The target was the DUF7770 domain-containing protein from Claviceps.

Target sequence: MSILVHTIEALSVARSEVMDSNWRPIGFNKEDLKETVTDIHVCAYKSVCNADIGDEQRPAVNHWILFLELASHRSVRVDMSPIGFGDKYMQGQILVSSKENALTNNAIHRLSFPTRGNPEVKDIVGLINNKGLQEYTFTPEMIGCRYWVYKVVLHLEGEGLLGSGSADQTWRAIPYYYMDPSGRVELEVEKGTFGLLYESV

Starting nanobody, numbered sequentially: QVQLQESGGGLVQSGGSLRLSCAASRNIIADYIMGWYRQAPGNQRELVASINWEDKTNYVDSVKGRFTISRDIAENTVYLQMNSLNPEDTAVYYCKGFNTGDDGFALYWGKGTQVTVSS

The predicted pose of the binder on its target:
Amino acid sequence: MSILVHTIEALSVARSEVMDSNWRPIGFNKEDLKETVTDIHVCAYKSVCNADIGDEQRPAVNHWILFLELASHRSVRVDMSPIGFGDKYMQGQILVSSKENALTNNAIHRLSFPTRGNPEVKDIVGLINNKGLQEYTFTPEMIGCRYWVYKVVLHLEGEGLLGSGSADQTWRAIPYYYMDPSGRVELEVEKGTFGLLYESV
Amino acid sequence: QVQLQESGGGLVQSGGSLRLSCAASRNIIADYIMGWYRQAPGNQRELVASINWEDKTNYVDSVKGRFTISRDIAENTVYLQMNSLNPEDTAVYYCKGFNTGDDGFALYWGKGTQVTVSS
């Protein structure tokens, strides 16, 4: 009885959850799931490190993040991130947060795409889950966020939620390391891998 | 800006124990991936142990069963308990913190603490 009940509950939770264990809410307001998304911003953050570390210890890539701008002029931050150091922790988790501002001041480079069809946050979450985008493994060097954000934009475009050319613009922007205070250098896009549930466009 | 300060290193006899501490200058321990690395002379820096926000841990094979990483969120501190030390554990031990939060791709290292294990 107890073993069967635990098994049924686990299966029900996995199938019924919009944000399963691949998602980590961090200050996320569940009421925002019903908010209309007017724009999707693809943002490169500058890299931050101790001033006194050596160059080989500095970050070698910008971290790329999605911001879902809400009609209420707030946003939801969607951030695919590694869960640990070392080979067995290359699998990512989507950190999701409600923000009081429509735009981040921390982006060193930003692309902005108006949405089509008045999607709600839950529709974006649902697309990510339905396409298997939430199951993502980083490279052994713990990078791959640029490929992930590109694939999300690609699927949003393919479902008609973003305009034609959104994915191409993203692809053209991500093969760089954007330097603070200015400049950029070419940086080949390291690709992580999607899990078994991934559905290609 | 975050600073990480290691302490607890020193000279110890083989078979002995040490506890390393890594104090963070801001409250980051709850949300960051934290880890210990070590570097012996002439070698590359290598991962020893890590812990994440869900207390999931990872250890290199050579320290499993002997070393334990832990964290105290209230004290902003990560620990490495090192038992059954042997001379091959002699190295500078570094604390590392990593997060992709609001500050972006944040990566911080401590300055290191020397551990010397005598035969």
């Amino acid at each position: 009885m107890s073993i069967l009940v635990h098994t049924i509950e686990a299966l029900s939770v996995a199938r019924s959850e919009v944000m399963d264990s691949n998602w980590r809410p961090i200050g996320f307001n569940k009421e925002d799931l019903k908010e209309t998304v007017t724009d999707i911003h693809v943002c490169a953050y500058k890299s931050v490190c101790n001033a006194d570390i050596g160059d080989e210890q500095r970050p070698a890539v910008n971290h790329w993040i999605l911001f879902l701008e809400l009609a209420s002029h707030r946003s939801v931050r969607v951030d695919m991130s590694p869960i640990g150091f070392g080979d067995k922790y290359m699998q990512g988790q989507i950190l999701v947060s409600s923000k009081e501002n429509a735009l981040t001041n921390n982006a060193i480079h930003r692309l902005s795409f108006p949405t089509r069809g008045n999607p709600e946050v839950k529709d974006i979450v649902g697309l990510i889950n339905n396409k298997g985008l939430q199951e993502y493994t980083f490279t052994p060097e713990m990078i791959g966020c640029r490929y992930w954000v590109y694939k999300v934009v690609l699927h949003l475009e393919g479902e008609g939620l973003l305009g034609s050319g959104s994915a191409d613009q993203t692809w053209r922007a991500i093969p760089y390391y954007y330097m603070d205070p200015s400049g950029r250098v070419e940086l080949e896009v390291e690709k992580g891998t999607f899990g078994l549930l991934y559905e290609s466009v | 800006q975050v600073q990480l300060q290691e302490s607890g290193g020193g000279l110890v006899q083989s078979g002995g124990s040490l506890r390393l501490s890594c104090a963070a200058s801001r409250n980051i321990i709850a949300d960051y991936i934290m880890g210990w690395y070590r570097q012996a002379p002439g070698n590359q820096r290598e991962l020893v142990a890590s812990i994440n926000w869900e207390d999931k841990t990872n250890y290199v094979d050579s320290v499993k069963g002997r070393f334990t990483i832990s964290r105290d969120i209230a004290e902003n501190t990560v620990y490495l308990q090192m038992n059954s030390l042997n001379p091959e554990d002699t190295a500078v031990y570094y604390c590392k913190g990593f997060n992709t939060g609001d500050d972006g791709f944040a990566l911080y290292w401590g300055k290191g603490t020397q551990v010397t294990v005598s035969s």

All structures and outcomes here were computed, and none was measured.

## Candidate 1: W53R, T100R, D102E, F105S

Our model estimated that W53R, T100R, D102E and F105S together greatly diminished binding. In the binder's CDR2, Trp53 had packed against target Arg24 and Ile83. In CDR3, Thr100 had hydrogen-bonded to target Asp79 and Ser81, Asp102 had paired with Lys99, and Phe105 had lain against Ser47, Pro59, Val61 and His63. No reliable complex emerged, and no single mutation could be blamed.

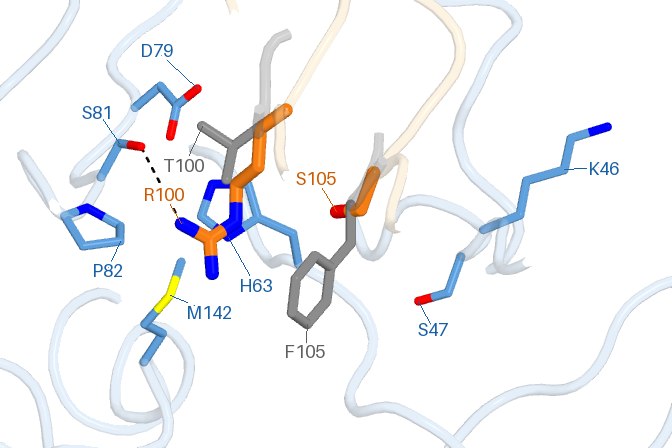
T100R and F105S near target Ser47, His63 and Asp79, with old side chains gray, new ones orange and target residues blue. Only one of the repeated predictions is pictured each time, with dashes for its possible hydrogen bonds; the description keeps to bonds found in a majority of the models.

## Candidate 2: E54L

Incorporating E54L in CDR2 was predicted to reduce affinity. Neither glutamate nor leucine made a stable target contact. Elsewhere, binder Val2 lost its backbone hydrogen bond to target Asn50, and Phe105 and Leu107 left target Pro59, changes that the local contacts did not explain.

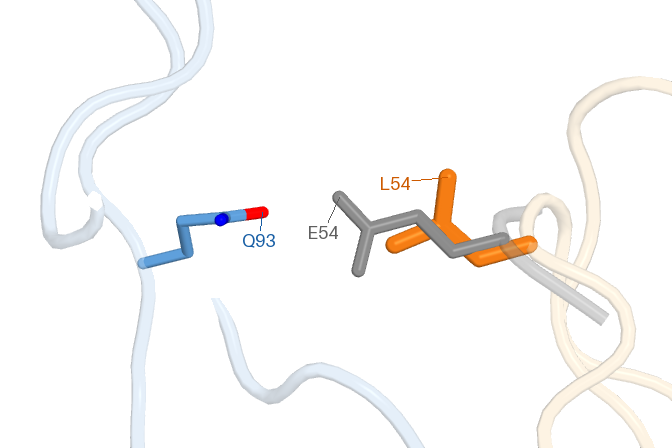
E54L with target Gln93.

## Candidate 3: A30S, G101N, D102W, D103T

Predicted binding after A30S, G101N, D102W and D103T: reduced. Binder Trp102 gained packing against target Ile26 but gave up aspartate's salt bridge to Lys99 and a backbone bond to Asn106. Asn101 added contact with target Leu95, while positions 30 and 103 made little or none. The new packing may not have repaid the lost polar interactions.

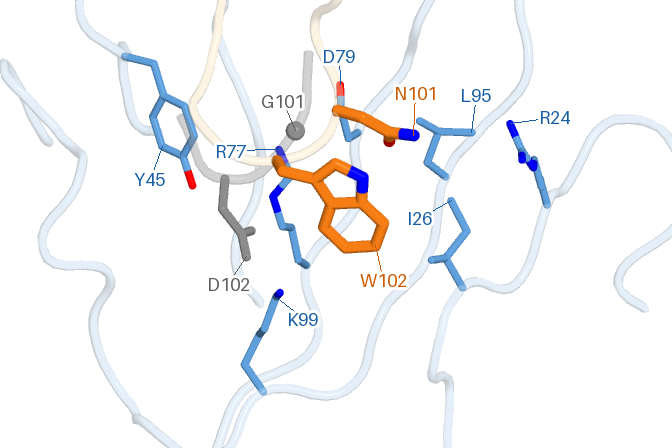
D102W and G101N near target Ile26, Arg77, Leu95 and Lys99.

## Candidate 4: K56T

Our model estimated that K56T left binding essentially unchanged. Lys56 in CDR2 had rested against target Tyr89, whereas the shorter threonine found no lasting partner, suggesting that this contact mattered little. The starting design remained the running best.

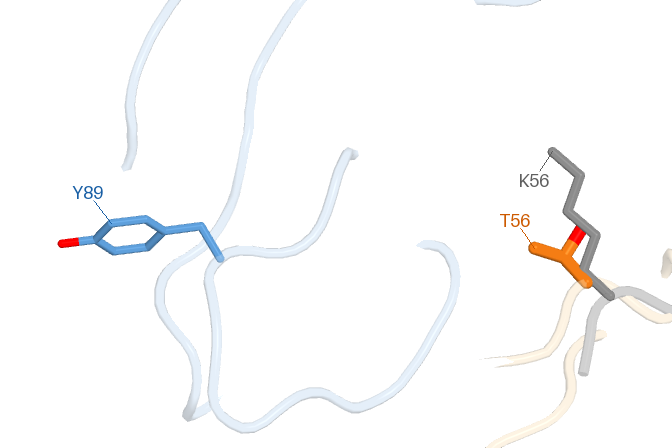
K56T with target Tyr89.

## Candidate 5: G101F

Incorporating G101F was predicted to boost affinity. Gly101 in CDR3 had offered only a backbone hydrogen bond to target Arg77, and phenylalanine exchanged this for hydrophobic packing against Ile26. Binder Asp102 lost its bonds to target Lys99 and Asn106, but Asp103 gained hydrogen bonds to Tyr45, Thr104 and Asn106. The ring and these rearranged bonds probably both helped. This candidate became the running best.

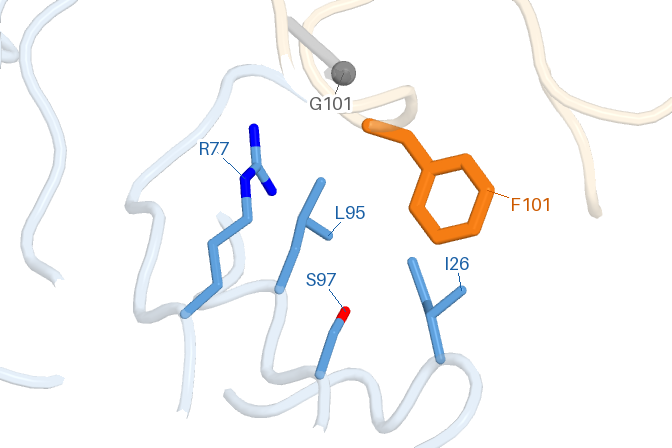
G101F near target Ile26, Arg77 and Leu95.

## Candidate 6: S50N, F98I, G104A, L107K

Predicted binding after S50N, F98I, G104A and L107K: sharply reduced. Binder Ser50 had hydrogen-bonded to the backbone of target Phe85, Phe98 had packed against Pro82, Phe85 and Met142, and Leu107 had met Pro59. Gly104 had only grazed the target. The new complex could not be modelled with confidence, so the individual effects remained unknown.

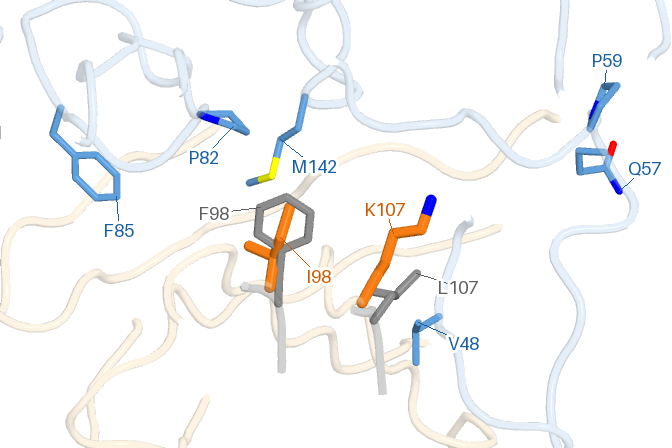
L107K and F98I near target Pro59, Pro82 and Phe85.

## Candidate 7: T100H

Our model estimated that T100H greatly diminished binding. Thr100 in CDR3 had hydrogen-bonded to target Arg77, Asp79 and Ser81. Histidine bonded to His63 and Ser81 instead, and the binder shifted, pulling its Ile33 and Tyr37 away from target Phe85. The ring was probably too bulky for a site that suited a small hydroxyl-bearing residue.

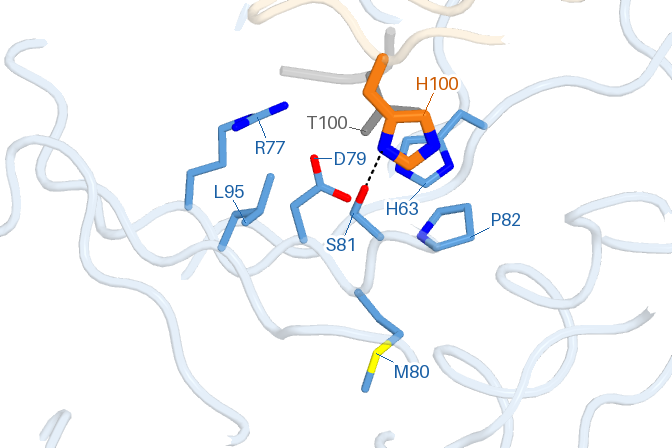
T100H near target His63, Arg77, Asp79 and Ser81.

## Candidate 8: F105Q

Incorporating F105Q in CDR3 was predicted to boost affinity. Glutamine preserved phenylalanine's packing against target Tyr45, Ser47 and His63, along with the backbone pairing to Val48. It added hydrogen bonds to Ser47 and to the backbones of Val61 and His63. An amide can both donate and accept such bonds, and so probably satisfied polar groups that the ring could only cover. The mutation joined the running best.

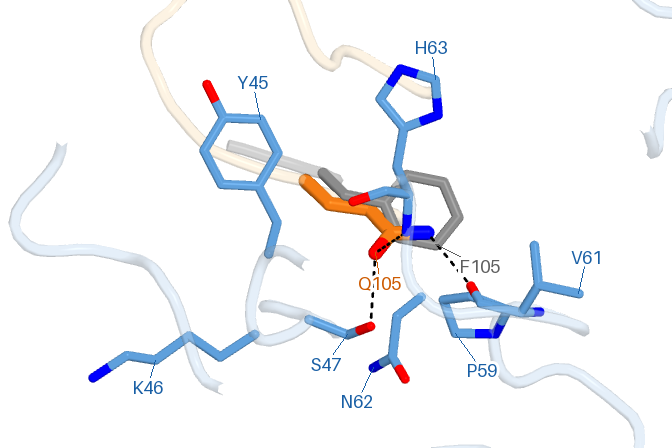
F105Q near target Tyr45, Ser47, Val61 and His63.

## Candidate 9: I33F

Predicted binding after I33F: reduced. Ile33 in CDR1 had packed against target Ile83, Gly84 and Phe85. Phenylalanine kept Ile83 and reached Met142 but lost the other two, and binder framework residues Tyr37 and Leu47 also lost Phe85. The larger side chain apparently disturbed the hydrophobic cradle around that target ring.

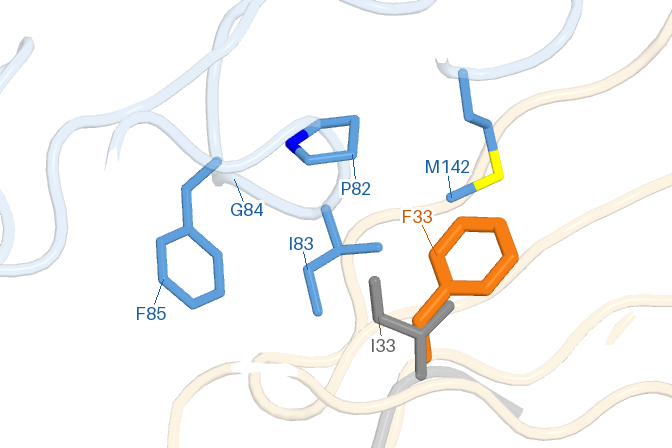
I33F near target Ile83, Gly84, Phe85 and Met142.

## Candidate 10: N52F, W53Q, T100V, G104S

Our model estimated that N52F, W53Q, T100V and G104S together severely diminished binding. They removed the binder's Asn52 amide, which had bonded to the backbone of target Ile83, the Trp53 ring beside Arg24, and the Thr100 hydroxyl that had bonded to Asp79. Gly104 had made little contact. Without a dependable pose, these losses remained only possible causes.

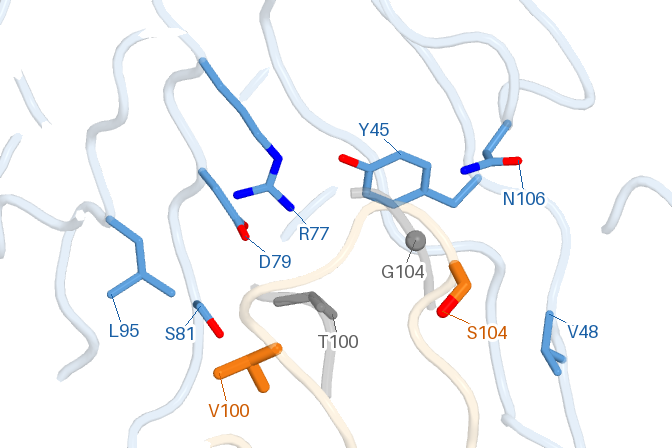
T100V and G104S, laid onto the earlier design's pose, near target Tyr45, Asp79 and Ser81.

## Candidate 11: W53Y

Incorporating W53Y was predicted to leave affinity about the same. Tyrosine retained tryptophan's packing against target Arg24, lost Ile83 and added a hydrogen bond to Gln93. The exchange seemed roughly even, and the running best kept tryptophan.

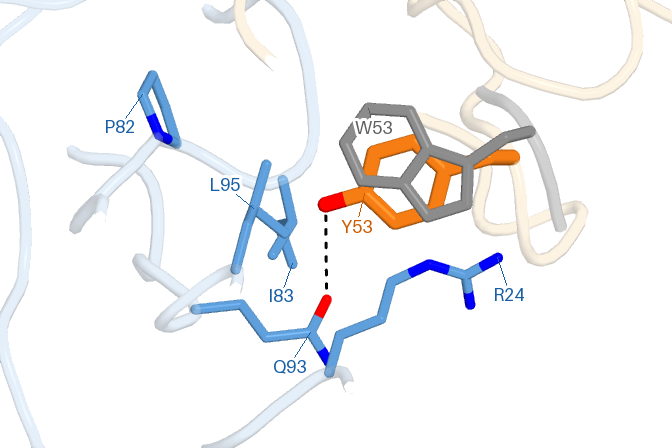
W53Y near target Arg24, Ile83 and Gln93.

## Candidate 12: W53Y, E54D, K56I, F98L

Predicted binding after W53Y, E54D, K56I and F98L: improved. Binder Asp54 formed a salt bridge with target Arg24, where glutamate had had no regular partner, and Tyr53 packed against the same arginine. Ile56 and Leu98 maintained their predecessors' contacts with target Ile83 and Phe85, respectively. Since W53Y alone had been neutral, the salt bridge was a plausible contributor, although it was not isolated. All four mutations entered the running best.

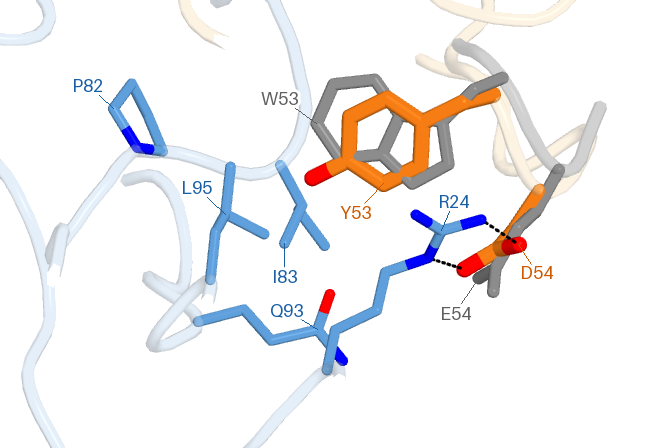
W53Y and E54D near target Arg24, Ile83 and Gln93.

## Candidate 13: L107D

Our model estimated that L107D greatly diminished binding. Leu107 in CDR3 had packed against target Pro59 while its backbone paired with Val48, and aspartate yielded no credible complex. Charge may be poorly tolerated beside this nonpolar patch, consistent with the lysine in candidate 6, though that came with other mutations.

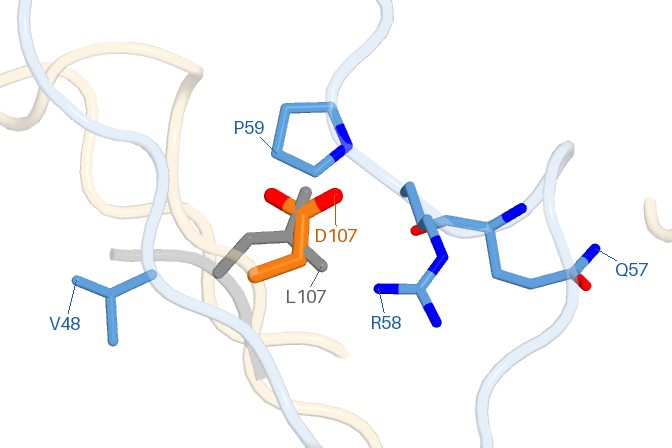
L107D, laid onto the earlier design's pose, near target Val48 and Pro59.

## Candidate 14: D54W, I56M, F101N, Q105L

Incorporating D54W, I56M, F101N and Q105L was predicted to reduce affinity sharply. Binder Trp54 replaced the salt bridge to target Arg24 with packing, Asn101 traded Ile26 for a backbone bond to Arg77, and Leu105 could not reproduce glutamine's side-chain hydrogen bonds. Met56 still touched target Ile83. Interactions associated with each earlier gain thus disappeared together, and their costs could not be separated.

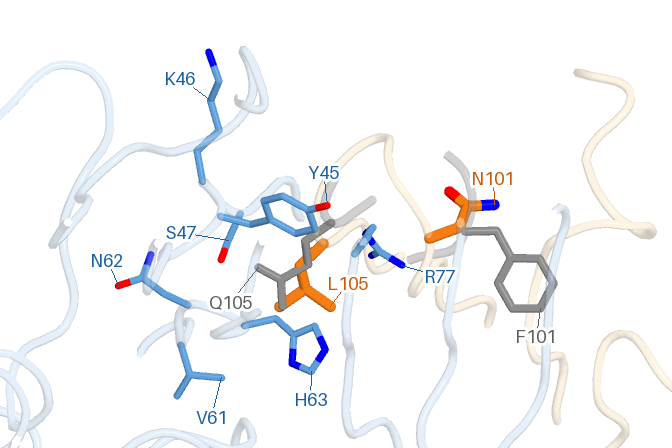
Q105L and F101N near target Ser47, Val61, His63 and Arg77.

## Candidate 15: Y108H

Predicted binding after Y108H: greatly reduced. Tyr108 in CDR3 had only brushed target Val48 and Asn50, yet histidine left the binder without a trustworthy pose. The contacts did not explain so large an effect, although the tyrosine might have supported the loop's shape.

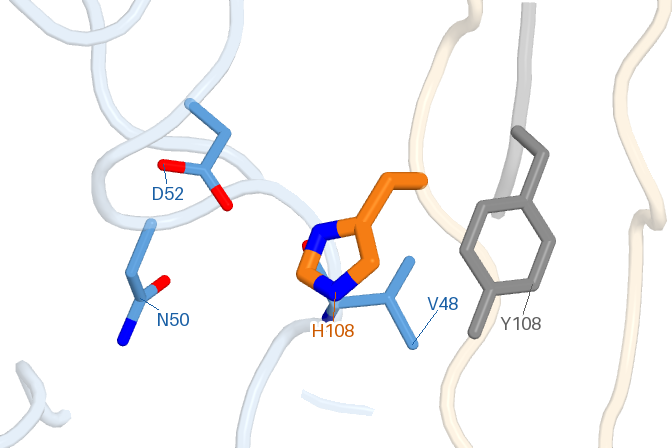
Y108H near target Val48, Asn50 and Asp52.

## Candidate 16: Y53F, D54L, L98V, F101E

Our model estimated that Y53F, D54L, L98V and F101E together severely diminished binding. They removed the hydroxyl and charge beside target Arg24, shortened a side chain that had met Phe85, and put an acid where a ring had covered Ile26. No convincing complex was obtained, leaving each mutation's share unresolved.

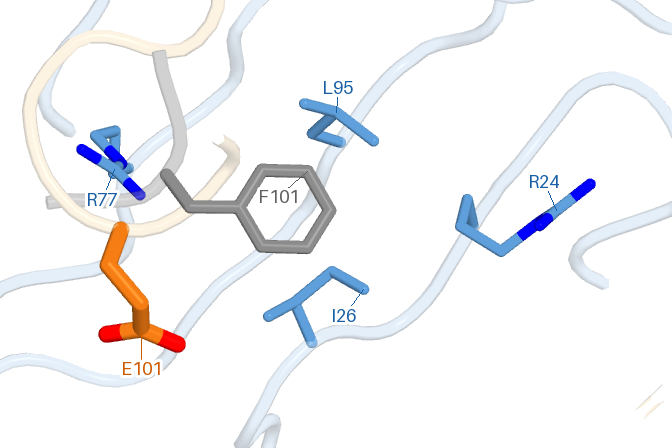
F101E near target Arg24, Ile26, Arg77 and Leu95.

## The final design

Candidate 12 was the overall best, with a confidently modelled interface and far better predicted binding than the start. It carried W53Y, E54D, K56I, F98L, G101F and F105Q.

Final sequence: QVQLQESGGGLVQSGGSLRLSCAASRNIIADYIMGWYRQAPGNQRELVASINYDDITNYVDSVKGRFTISRDIAENTVYLQMNSLNPEDTAVYYCKGLNTFDDGQALYWGKGTQVTVSS

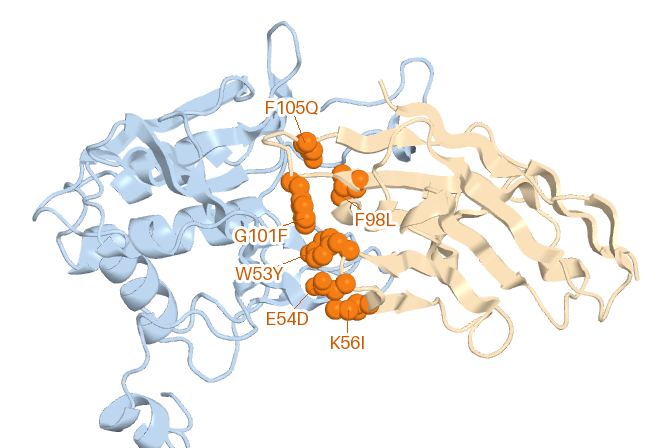
The final complex, with the target pale blue, the binder pale orange and side chains differing from the start as orange spheres.

The predictions favored enclosing target Phe85 with binder Ile33, Tyr37, Leu47, Lys96 and Leu98, while Ser50, Asn52 and Asn58 hydrogen-bonded to the backbone of that target loop. Beside target Arg24, they favored tyrosine or tryptophan at binder position 53 and, less certainly, aspartate at 54.

In CDR3, they favored a small threonine at 100, phenylalanine at 101 against target Ile26, and glutamine at 105 for the polar groups of target Ser47, Val61 and His63. Binder Asp103 supplied further hydrogen bonds, and the backbones of 105 and 107 paired with target Val48, with Leu107 covering Pro59.

The predictions argued against rings at binder positions 33 and 100, charge at 107, leucine at 54 and histidine at 108. The last two showed that even positions with little target contact could not be assumed free to change.